Nanobody substitutions against a DjlA N-terminal domain protein

The surface covered by this nanobody was mostly helical, with isoleucines set among charged and polar side chains and a short loop between the helical stretches. It belonged to a co-chaperone DjlA N-terminal domain-containing protein from Cytophagales.

Target sequence: MYSPDVSLGIGSVVYALTKVDGRLQREEMQTVKEVFVDEPHGDLALYSFFLRENVNESVEDAYTFGMRRLLDKRAELNEPLKKRFIDILIRVARAHDTVSREERELIQRFTDQIQRL

Starting nanobody: EVQLVESGGGLVQAGGSLRLSCAASGFTSSIPLMDWYRQAPGKQRVVVASIFEKGAIKYSNSVKGRFTISRDNAKNTVYLQMNSLKPEDTAVYYCAALALTISDQLADYWGQGTQVTVSS

Modelled complex:
């Protein structure tokens, strides 16, 4: 279990991932909904995602906001949870046939930052 | 030293079935995503089925209802049960994984491929 702020954070990072190669596709949208169905406060993660999608927030602003929420709650981020968030990003990136270089780079950036905690 | 090894390919008549296996070795932790891809002659490699450690499964539209992906986490093995095979399914089938290395670097891993040939 984790707090609502963690959910808002990961939702924003997932948005950044879906925007990083310039377009959100239907398969990505469906996958985003699916990955959060069983997560604590999954409705807040989806709210965070769709709020940013609605205003077309930049990749960097969304990523920075999301990562800041997660870092502020680092005491809640045990190793299984960090792995689960990395797996969520991988699953979203694989929502269609290809994972772009930009998506790989963002996942790697997230991994490097969250593993330092 | 990380390896993915496919087996189970072969020649089969249309309407038949095959079961592919992909044994993973050398990984230090669980593998978040394993895929089956295929590459038909003269075509690009495309994903046909994916399975996540937590059980989510995706199929391409061309195989949905005919192919079933599964995994045995205890054996670190992924399977592809292919039923109602058609000549269009003729391809080299590759097992793939997307996982972190020991150094926390995201990497793709590929098997050698196994030939599936479906005769009419």
């Amino acid at each position: 279990m984790y707090s609502p702020d963690v959910s808002l954070g990961i939702g924003s990072v997932v948005y950044a991932l879906t925007k990083v190669d310039g377009r959100l596709q239907r398969e990505e949208m469906q996958t985003v909904k699916e990955v959060f169905v069983d997560e604590p406060h999954g409705d807040l993660a989806l709210y965070s995602f769709f709020l940013r999608e609605n205003v077309n927030e930049s990749v960097e602003d969304a990523y920075t906001f999301g990562m800041r929420r997660l870092l502020d709650k680092r005491a809640e981020l045990n190793e299984p949870l960090k792995k689960r968030f990395i797996d969520i990003l991988i699953r979203v990136a694989r929502a269609h046939d290809t994972v772009s270089r930009e998506e790989r780079e963002l996942i790697q950036r997230f991994t490097d930052q969250i593993q330092r905690l | 030293e990380v390896q993915l090894v496919e087996s189970g390919g072969g020649l089969v008549q249309a309407g038949g079935s095959l079961r592919l296996s992909c044994a993973a070795s050398g990984f230090t932790s669980s593998i978040p995503l394993m895929d089956w891809y295929r590459q038909a002659p003269g075509k690009q490699r495309v994903v046909v089925a994916s399975i996540f450690e937590k059980g989510a499964i995706k199929y391409s539209n061309s195989v949905k209802g005919r192919f079933t992906i599964s995994r045995d986490n205890a054996k670190n093995t992924v399977y592809l049960q292919m039923n109602s095979l058609k000549p269009e399914d003729t391809a080299v089938y590759y097992c793939a994984a997307l996982a972190l290395t020991i150094s926390d670097q995201l990497a793709d891993y590929w098997g050698q491929g196994t030939q599936v040939t479906v005769s009419s």

Every structure and effect described here came from computation rather than measurement. In each round, a script made substitutions in the template, meaning the best design so far. Substituted residues always belonged to the binder, and the partners they touched to the target. Numbering runs sequentially along each chain, not by an antibody scheme.

Round 1 tried Glu53Ser in CDR2, the second of the three binding loops, where the glutamate sat near the target's similarly charged Asp87. The substitution made for an essentially unchanged binder in the prediction, and the template stayed. Serine only grazed Asp87, so removing the apparent repulsion was not enough by itself.

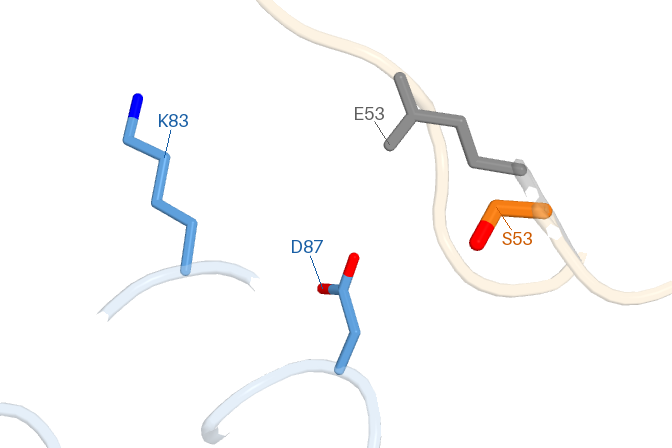
Glu53Ser near target Lys83 and Asp87, with the old side chain gray, the new one orange and target residues blue. These views use one predicted model apiece and draw its polar contacts as dashes; the text counts only contacts that most of the models share.

Round 2 was Asp35Trp + Leu106Phe + Asp108Trp. Asp35 in CDR1 and Asp108 in CDR3 formed salt bridges with target Arg94 and Arg104, respectively. Leu106 in CDR3 rested against Ile90 and Ile107 and made a backbone hydrogen bond to target Gln108. The model expected binding to fall sharply and could not place the variant reliably. Replacing the arginines' charge partners with bulky rings was a plausible cause.

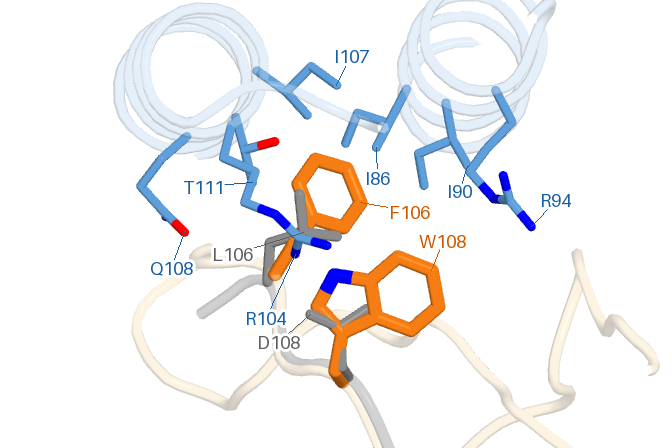
Leu106Phe and Asp108Trp overlaid on the template's pose, near target Ile90, Arg104 and Ile107.

Round 3 combined Leu33Glu + Lys58Tyr + Leu100Arg, one in each loop. Leu33 lay against Arg94, Lys58 brushed Glu27, Thr31 and Ala95, and Leu100 touched Ile86. The variant was predicted to be a much worse binder than the template. Its position was uncertain, but charged groups may have been poor replacements for the nonpolar leucines.

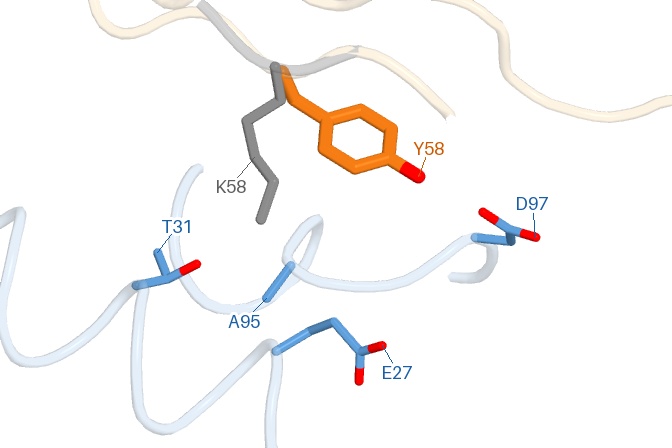
Lys58Tyr overlaid on the template's pose, near target Glu27, Thr31, Ala95 and Asp97.

Round 4 tested Pro32Leu in CDR1, where the proline sat against Asp87 and Ile90. The computed outcome was a large loss of target engagement. No dependable arrangement emerged, so there were no contacts to explain it.

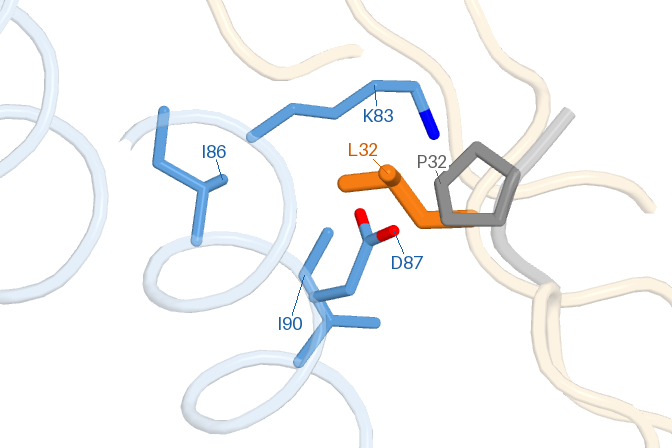
Pro32Leu overlaid on the template's pose, near target Lys83, Ile86, Asp87 and Ile90.

Round 5 brought Asp35Ala + Leu100Val + Asp104Ser. Asp35 paired with Arg94, Leu100 contacted Ile86, and the binder's Asp104, in CDR3, made a backbone hydrogen bond to target Gln108. Predicted binding suffered badly, and the complex was left unresolved. Alanine could not have kept the salt bridge, though the other substitutions may have contributed.

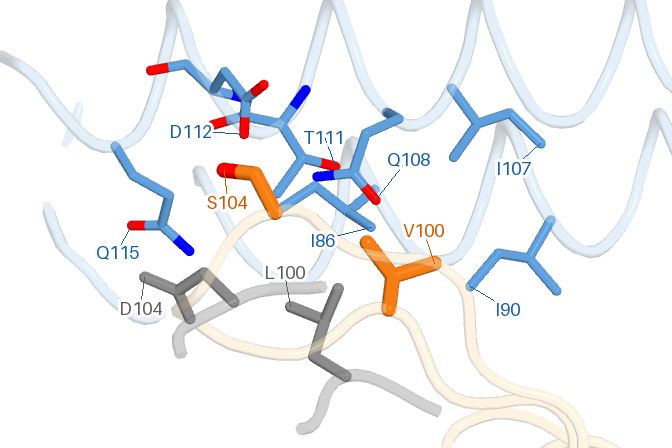
Asp104Ser and Leu100Val overlaid on the template's pose, near target Ile86, Gln108 and Thr111.

Round 6 tried Ser30Asn + Ala56Arg + Asp104Gly. Ser30 in CDR1 hydrogen-bonded to Lys83, Ala56 in CDR2 just reached Arg91, and Asp104 had its backbone bond to Gln108. Modelled affinity dropped far below the template's, with no trustworthy placement. An arginine beside the target's Arg91 could have been repelled, but that change was not tested alone.

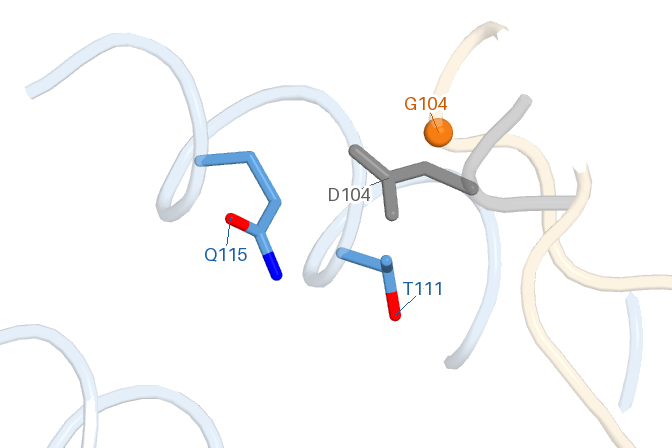
Asp104Gly with target Thr111 and Gln115.

Round 7 was Leu33Tyr + Leu98Ile + Asp108Asn. Leu33 leaned on Arg94, Leu98 in CDR3 met Ile90, and Asp108 paired with target Arg104. The set made for a far worse predicted binder, with an unsettled orientation. Neutralizing the aspartate or reshaping either leucine contact might have been responsible.

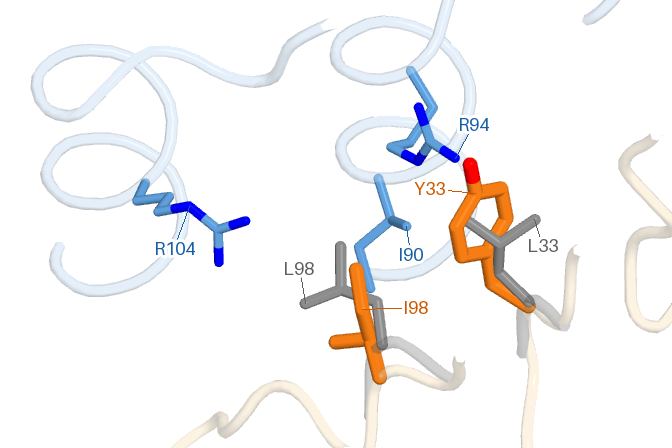
Leu98Ile and Leu33Tyr overlaid on the template's pose, near target Ile90, Arg94 and Arg104.

Round 8 joined Pro32Leu + Glu53Ser + Asp104Ser. Pro32 touched Asp87 and Ile90, Glu53 faced the negative charge of Asp87, and Asp104 had its backbone bond to Gln108. The model expected binding to rise greatly, and this variant became the template.

Leu32 now nestled against Lys83, Ile86 and Ile90, Ser53 hydrogen-bonded to Asp87, and Ser104 kept the backbone bond. Elsewhere on the binder, Phe52 gained contact with Ile90, Gln105 bonded to Asp112, and Leu106 traded its packing against Ile90 for Gln108. Alone, Pro32Leu had been damaging and Glu53Ser neutral, so the benefit seemed to depend on the combination.

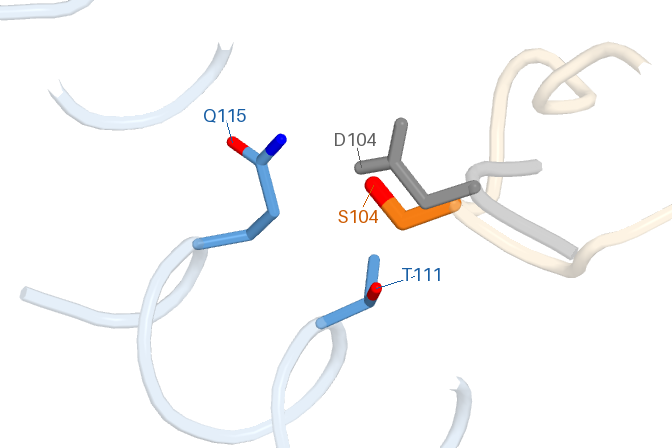
Asp104Ser with target Thr111 and Gln115.

Round 9 tested Phe52Glu in CDR2, where the ring lay across Ile90, Arg91 and Arg94. The variant was predicted to bind much less well than the new template and had no reliable position. Although the nearby arginines offered positive charge, the site probably needed a broad nonpolar face against the isoleucine and their hydrocarbon stems.

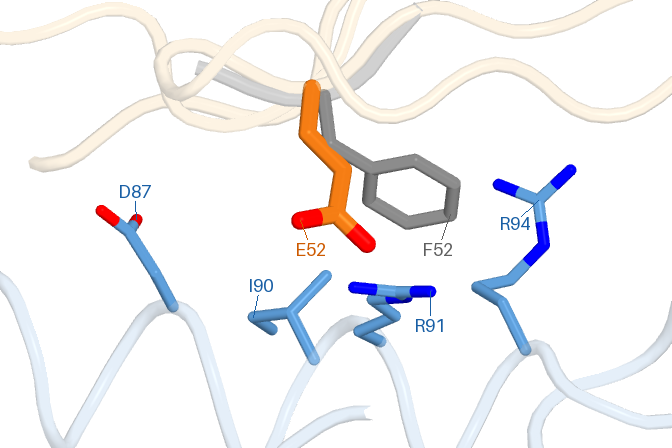
Phe52Glu overlaid on the template's pose, near target Ile90, Arg91 and Arg94.

Round 10 combined Leu33Asp + Phe52Leu + Lys58Leu. Leu33 and Phe52 both covered Ile90 and Arg94, with Phe52 also reaching Arg91. In this template, Lys58 formed a salt bridge with Asp97 and hydrogen bonds to the backbone of Arg94 and Ala95. The outcome was a heavy loss of predicted engagement, without a credible complex. Reduced nonpolar cover and the missing lysine charge were both possible causes.

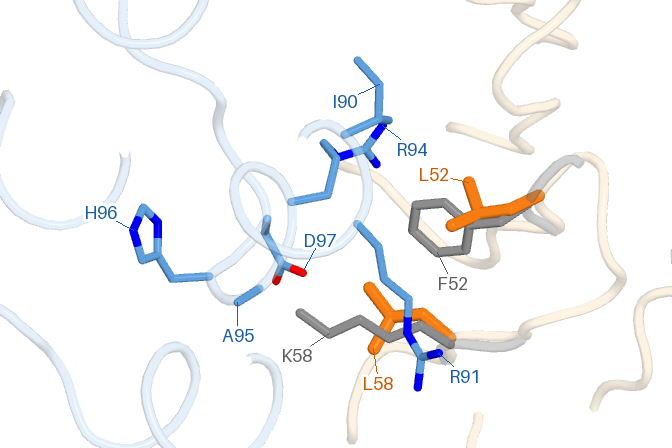
Lys58Leu and Phe52Leu overlaid on the template's pose, near target Ile90, Arg94, Ala95 and Asp97.

Round 11 tried Leu32Arg + Asp35Gln + Lys58Arg. Leu32 sat against Lys83, Ile86 and Ile90, Asp35 paired with Arg94, and Lys58 held Asp97 and the nearby backbone. Computed binding suffered severely.

The nanobody shifted on the target. Its Arg32 paired with Asp87 and touched Ile90, Gln35 offered Arg94 only a hydrogen bond, and Arg58 turned to bond with Thr31. Hydrogen bonds from binder Ser50 to Arg94 and from Gln105 to Asp112 disappeared, as did Leu106's packing against Gln108. The new salt bridge apparently could not repay those losses.

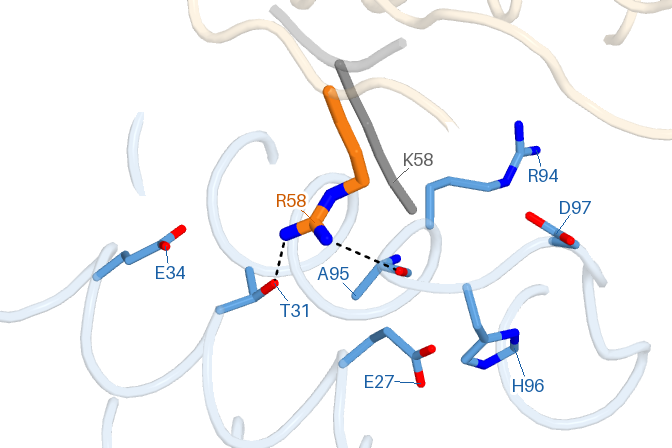
Lys58Arg with target Thr31, Arg94, Ala95 and Asp97.

Round 12 was Lys54Ser + Ala56Ser + Ser104Gly. Lys54 in CDR2 pressed against Arg84, another positive residue, while Ala56 contacted Arg91 and Ser104 had the backbone bond to Gln108. Predicted affinity increased, and the variant became the template.

Ser54 made side-chain and backbone hydrogen bonds to Asp87, while Ser56 and Gly104 kept their predecessors' contacts. The binder's Ser30 regained its bond to Lys83, and Gln105 lost its bond to Asp112. Relief of charge repulsion may have helped, though no substitution was isolated.

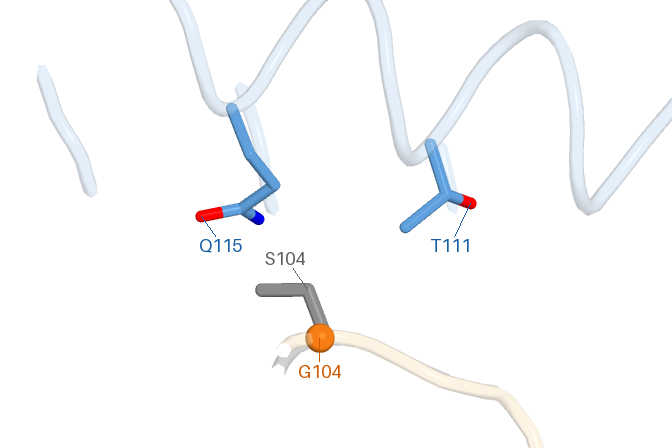
Ser104Gly with target Thr111 and Gln115.

Round 13 brought Ser53Thr + Gly104Asn + Leu106Gln. Ser53 bonded to Asp87 and Gly104 to Gln108, while Leu106 lay against Ile107 and Gln108 and made backbone bonds to target Arg104 and Gln108. The changes made for a much poorer binder in the model, with no clear placement. A polar glutamine may have been ill suited to the target's Ile107.

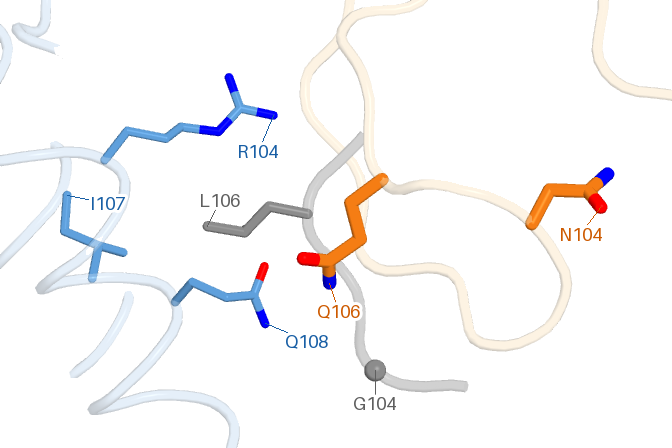
Leu106Gln and Gly104Asn overlaid on the template's pose, near target Arg104, Ile107 and Gln108.

Round 14 combined Phe52His + Ser53Asn + Leu98Tyr. Phe52 spanned Ile90, Arg91 and Arg94, Ser53 bonded to Asp87, and Leu98 touched Ile90. Binding was expected to fall steeply, and the geometry was too uncertain to read. More polar rings around the target's Ile90 were one possible reason.

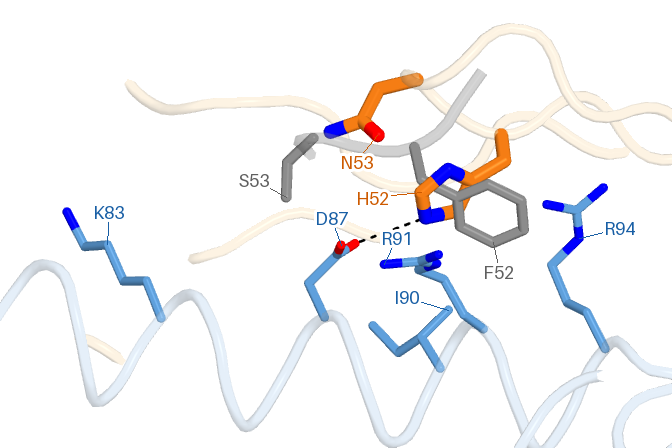
Phe52His and Ser53Asn with target Asp87, Ile90, Arg91 and Arg94.

Round 15 tried Phe52Tyr + Ser56Glu + Gly104Leu. Phe52 covered the same patch, Ser56 rested on Arg91, and Gly104 had the backbone bond to Gln108. The variant was computed to be a far worse binder than the template.

Tyr52 kept Ile90 and Arg91 but lost Arg94. Glu56 formed a salt bridge with Arg91, yet also approached the target's negative Glu34, and Leu104 exchanged the backbone bond for contact with Gln115. Bonds from binder Ser30 to Lys83 and from Lys58 to Ala95 went too. Together, these costs probably outweighed the new contacts.

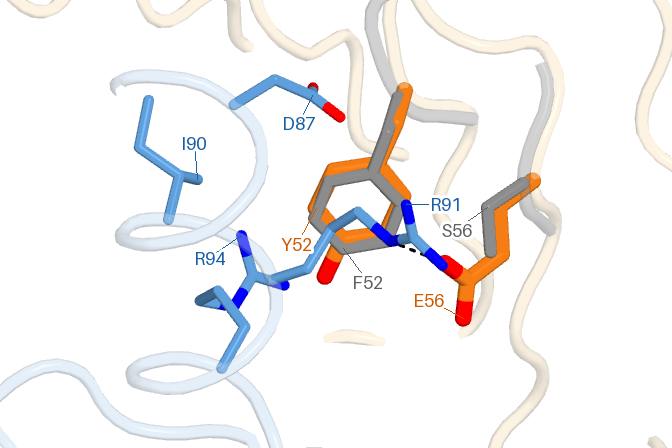
Phe52Tyr and Ser56Glu with target Ile90, Arg91 and Arg94.

Round 16 tested Gly104His, at the CDR3 glycine that bonded to Gln108. The outcome was essentially no change in predicted engagement, and the template kept glycine. Histidine preserved the backbone bond and added contact with Gln115, suggesting that a larger side chain was tolerable when that bond survived.

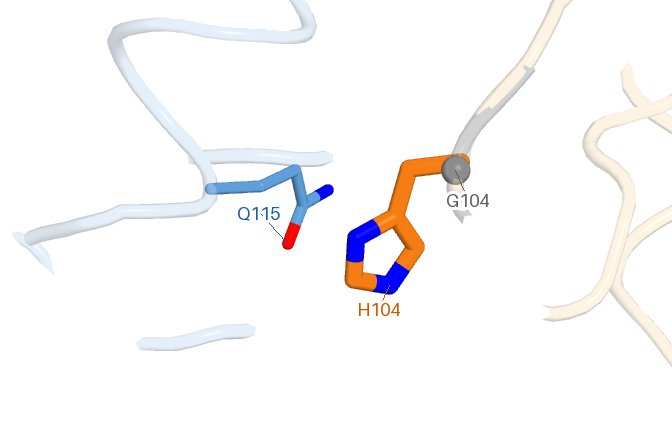
Gly104His with target Gln115.

Round 17 tested Ser54Gly, where the serine made side-chain and backbone hydrogen bonds to Asp87. Predicted binding improved, and the substitution entered the template. Gly54 kept only the backbone bond, while the binder's Ser56 gained a hydrogen bond to Arg91. Glycine's wider range of backbone angles may have let CDR2 settle more comfortably.

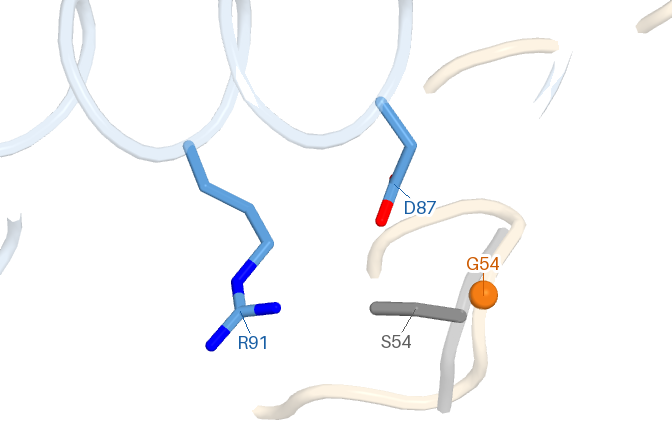
Ser54Gly with target Asp87 and Arg91.

Round 18 tested Leu106Tyr, where the leucine fitted against Ile107 and Gln108 and made backbone bonds to target Arg104 and Gln108. Modelled affinity decreased greatly relative to the template, and no convincing complex formed. The longer, rigid tyrosine may not have fitted so close to the helix.

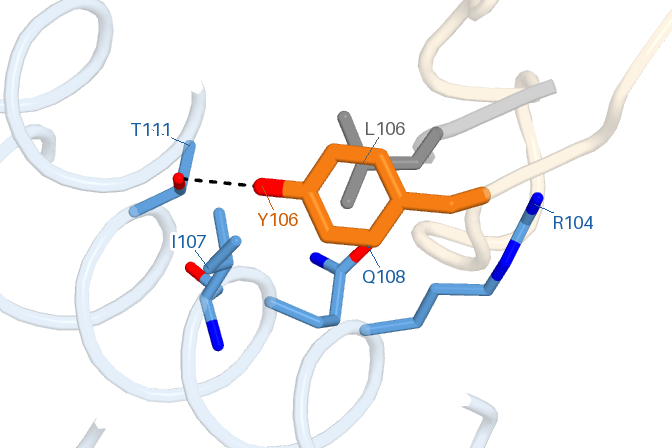
Leu106Tyr overlaid on the template's pose, near target Arg104, Ile107, Gln108 and Thr111.

The best design overall came from round 17 and was predicted to bind far better than the start. It carried Pro32Leu + Glu53Ser + Lys54Gly + Ala56Ser + Asp104Gly, and its interface was modelled with confidence.

Final nanobody: EVQLVESGGGLVQAGGSLRLSCAASGFTSSILLMDWYRQAPGKQRVVVASIFSGGSIKYSNSVKGRFTISRDNAKNTVYLQMNSLKPEDTAVYYCAALALTISGQLADYWGQGTQVTVSS

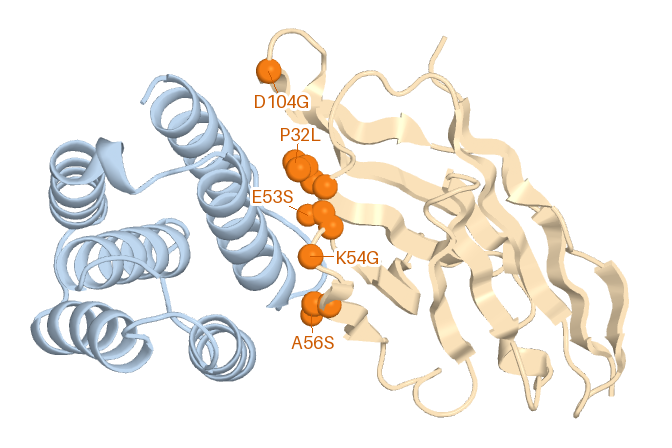
The final complex, with the target pale blue, the binder pale orange and side chains that differ from the start as orange spheres.

The predictions favored a binder that covered the target's isoleucines with nonpolar side chains: Leu32, Phe52 and Leu98 around Ile90, and Leu106 against Ile107. Single substitutions argued most directly for phenylalanine at 52 and leucine at 106, while leucine at 32 was favored only alongside other changes. Around this core, the preferred designs matched charges, pairing binder Asp35, Asp108 and Lys58 with target Arg94, Arg104 and Asp97, respectively, and laid Leu33 along Arg94. Those positions were only changed in groups, so their individual importance remained uncertain.

Near the target's Asp87 and Arg91, the predictions favored small, uncharged CDR2 residues, with serine at 53 and 56 and glycine at 54. At binder position 104, glycine and histidine both served and both kept the backbone bond to Gln108. The changes to avoid were an acid at 52, a tyrosine at 106, and combinations that made the nonpolar core more polar or broke existing salt bridges, even when they offered a new charge pair in return.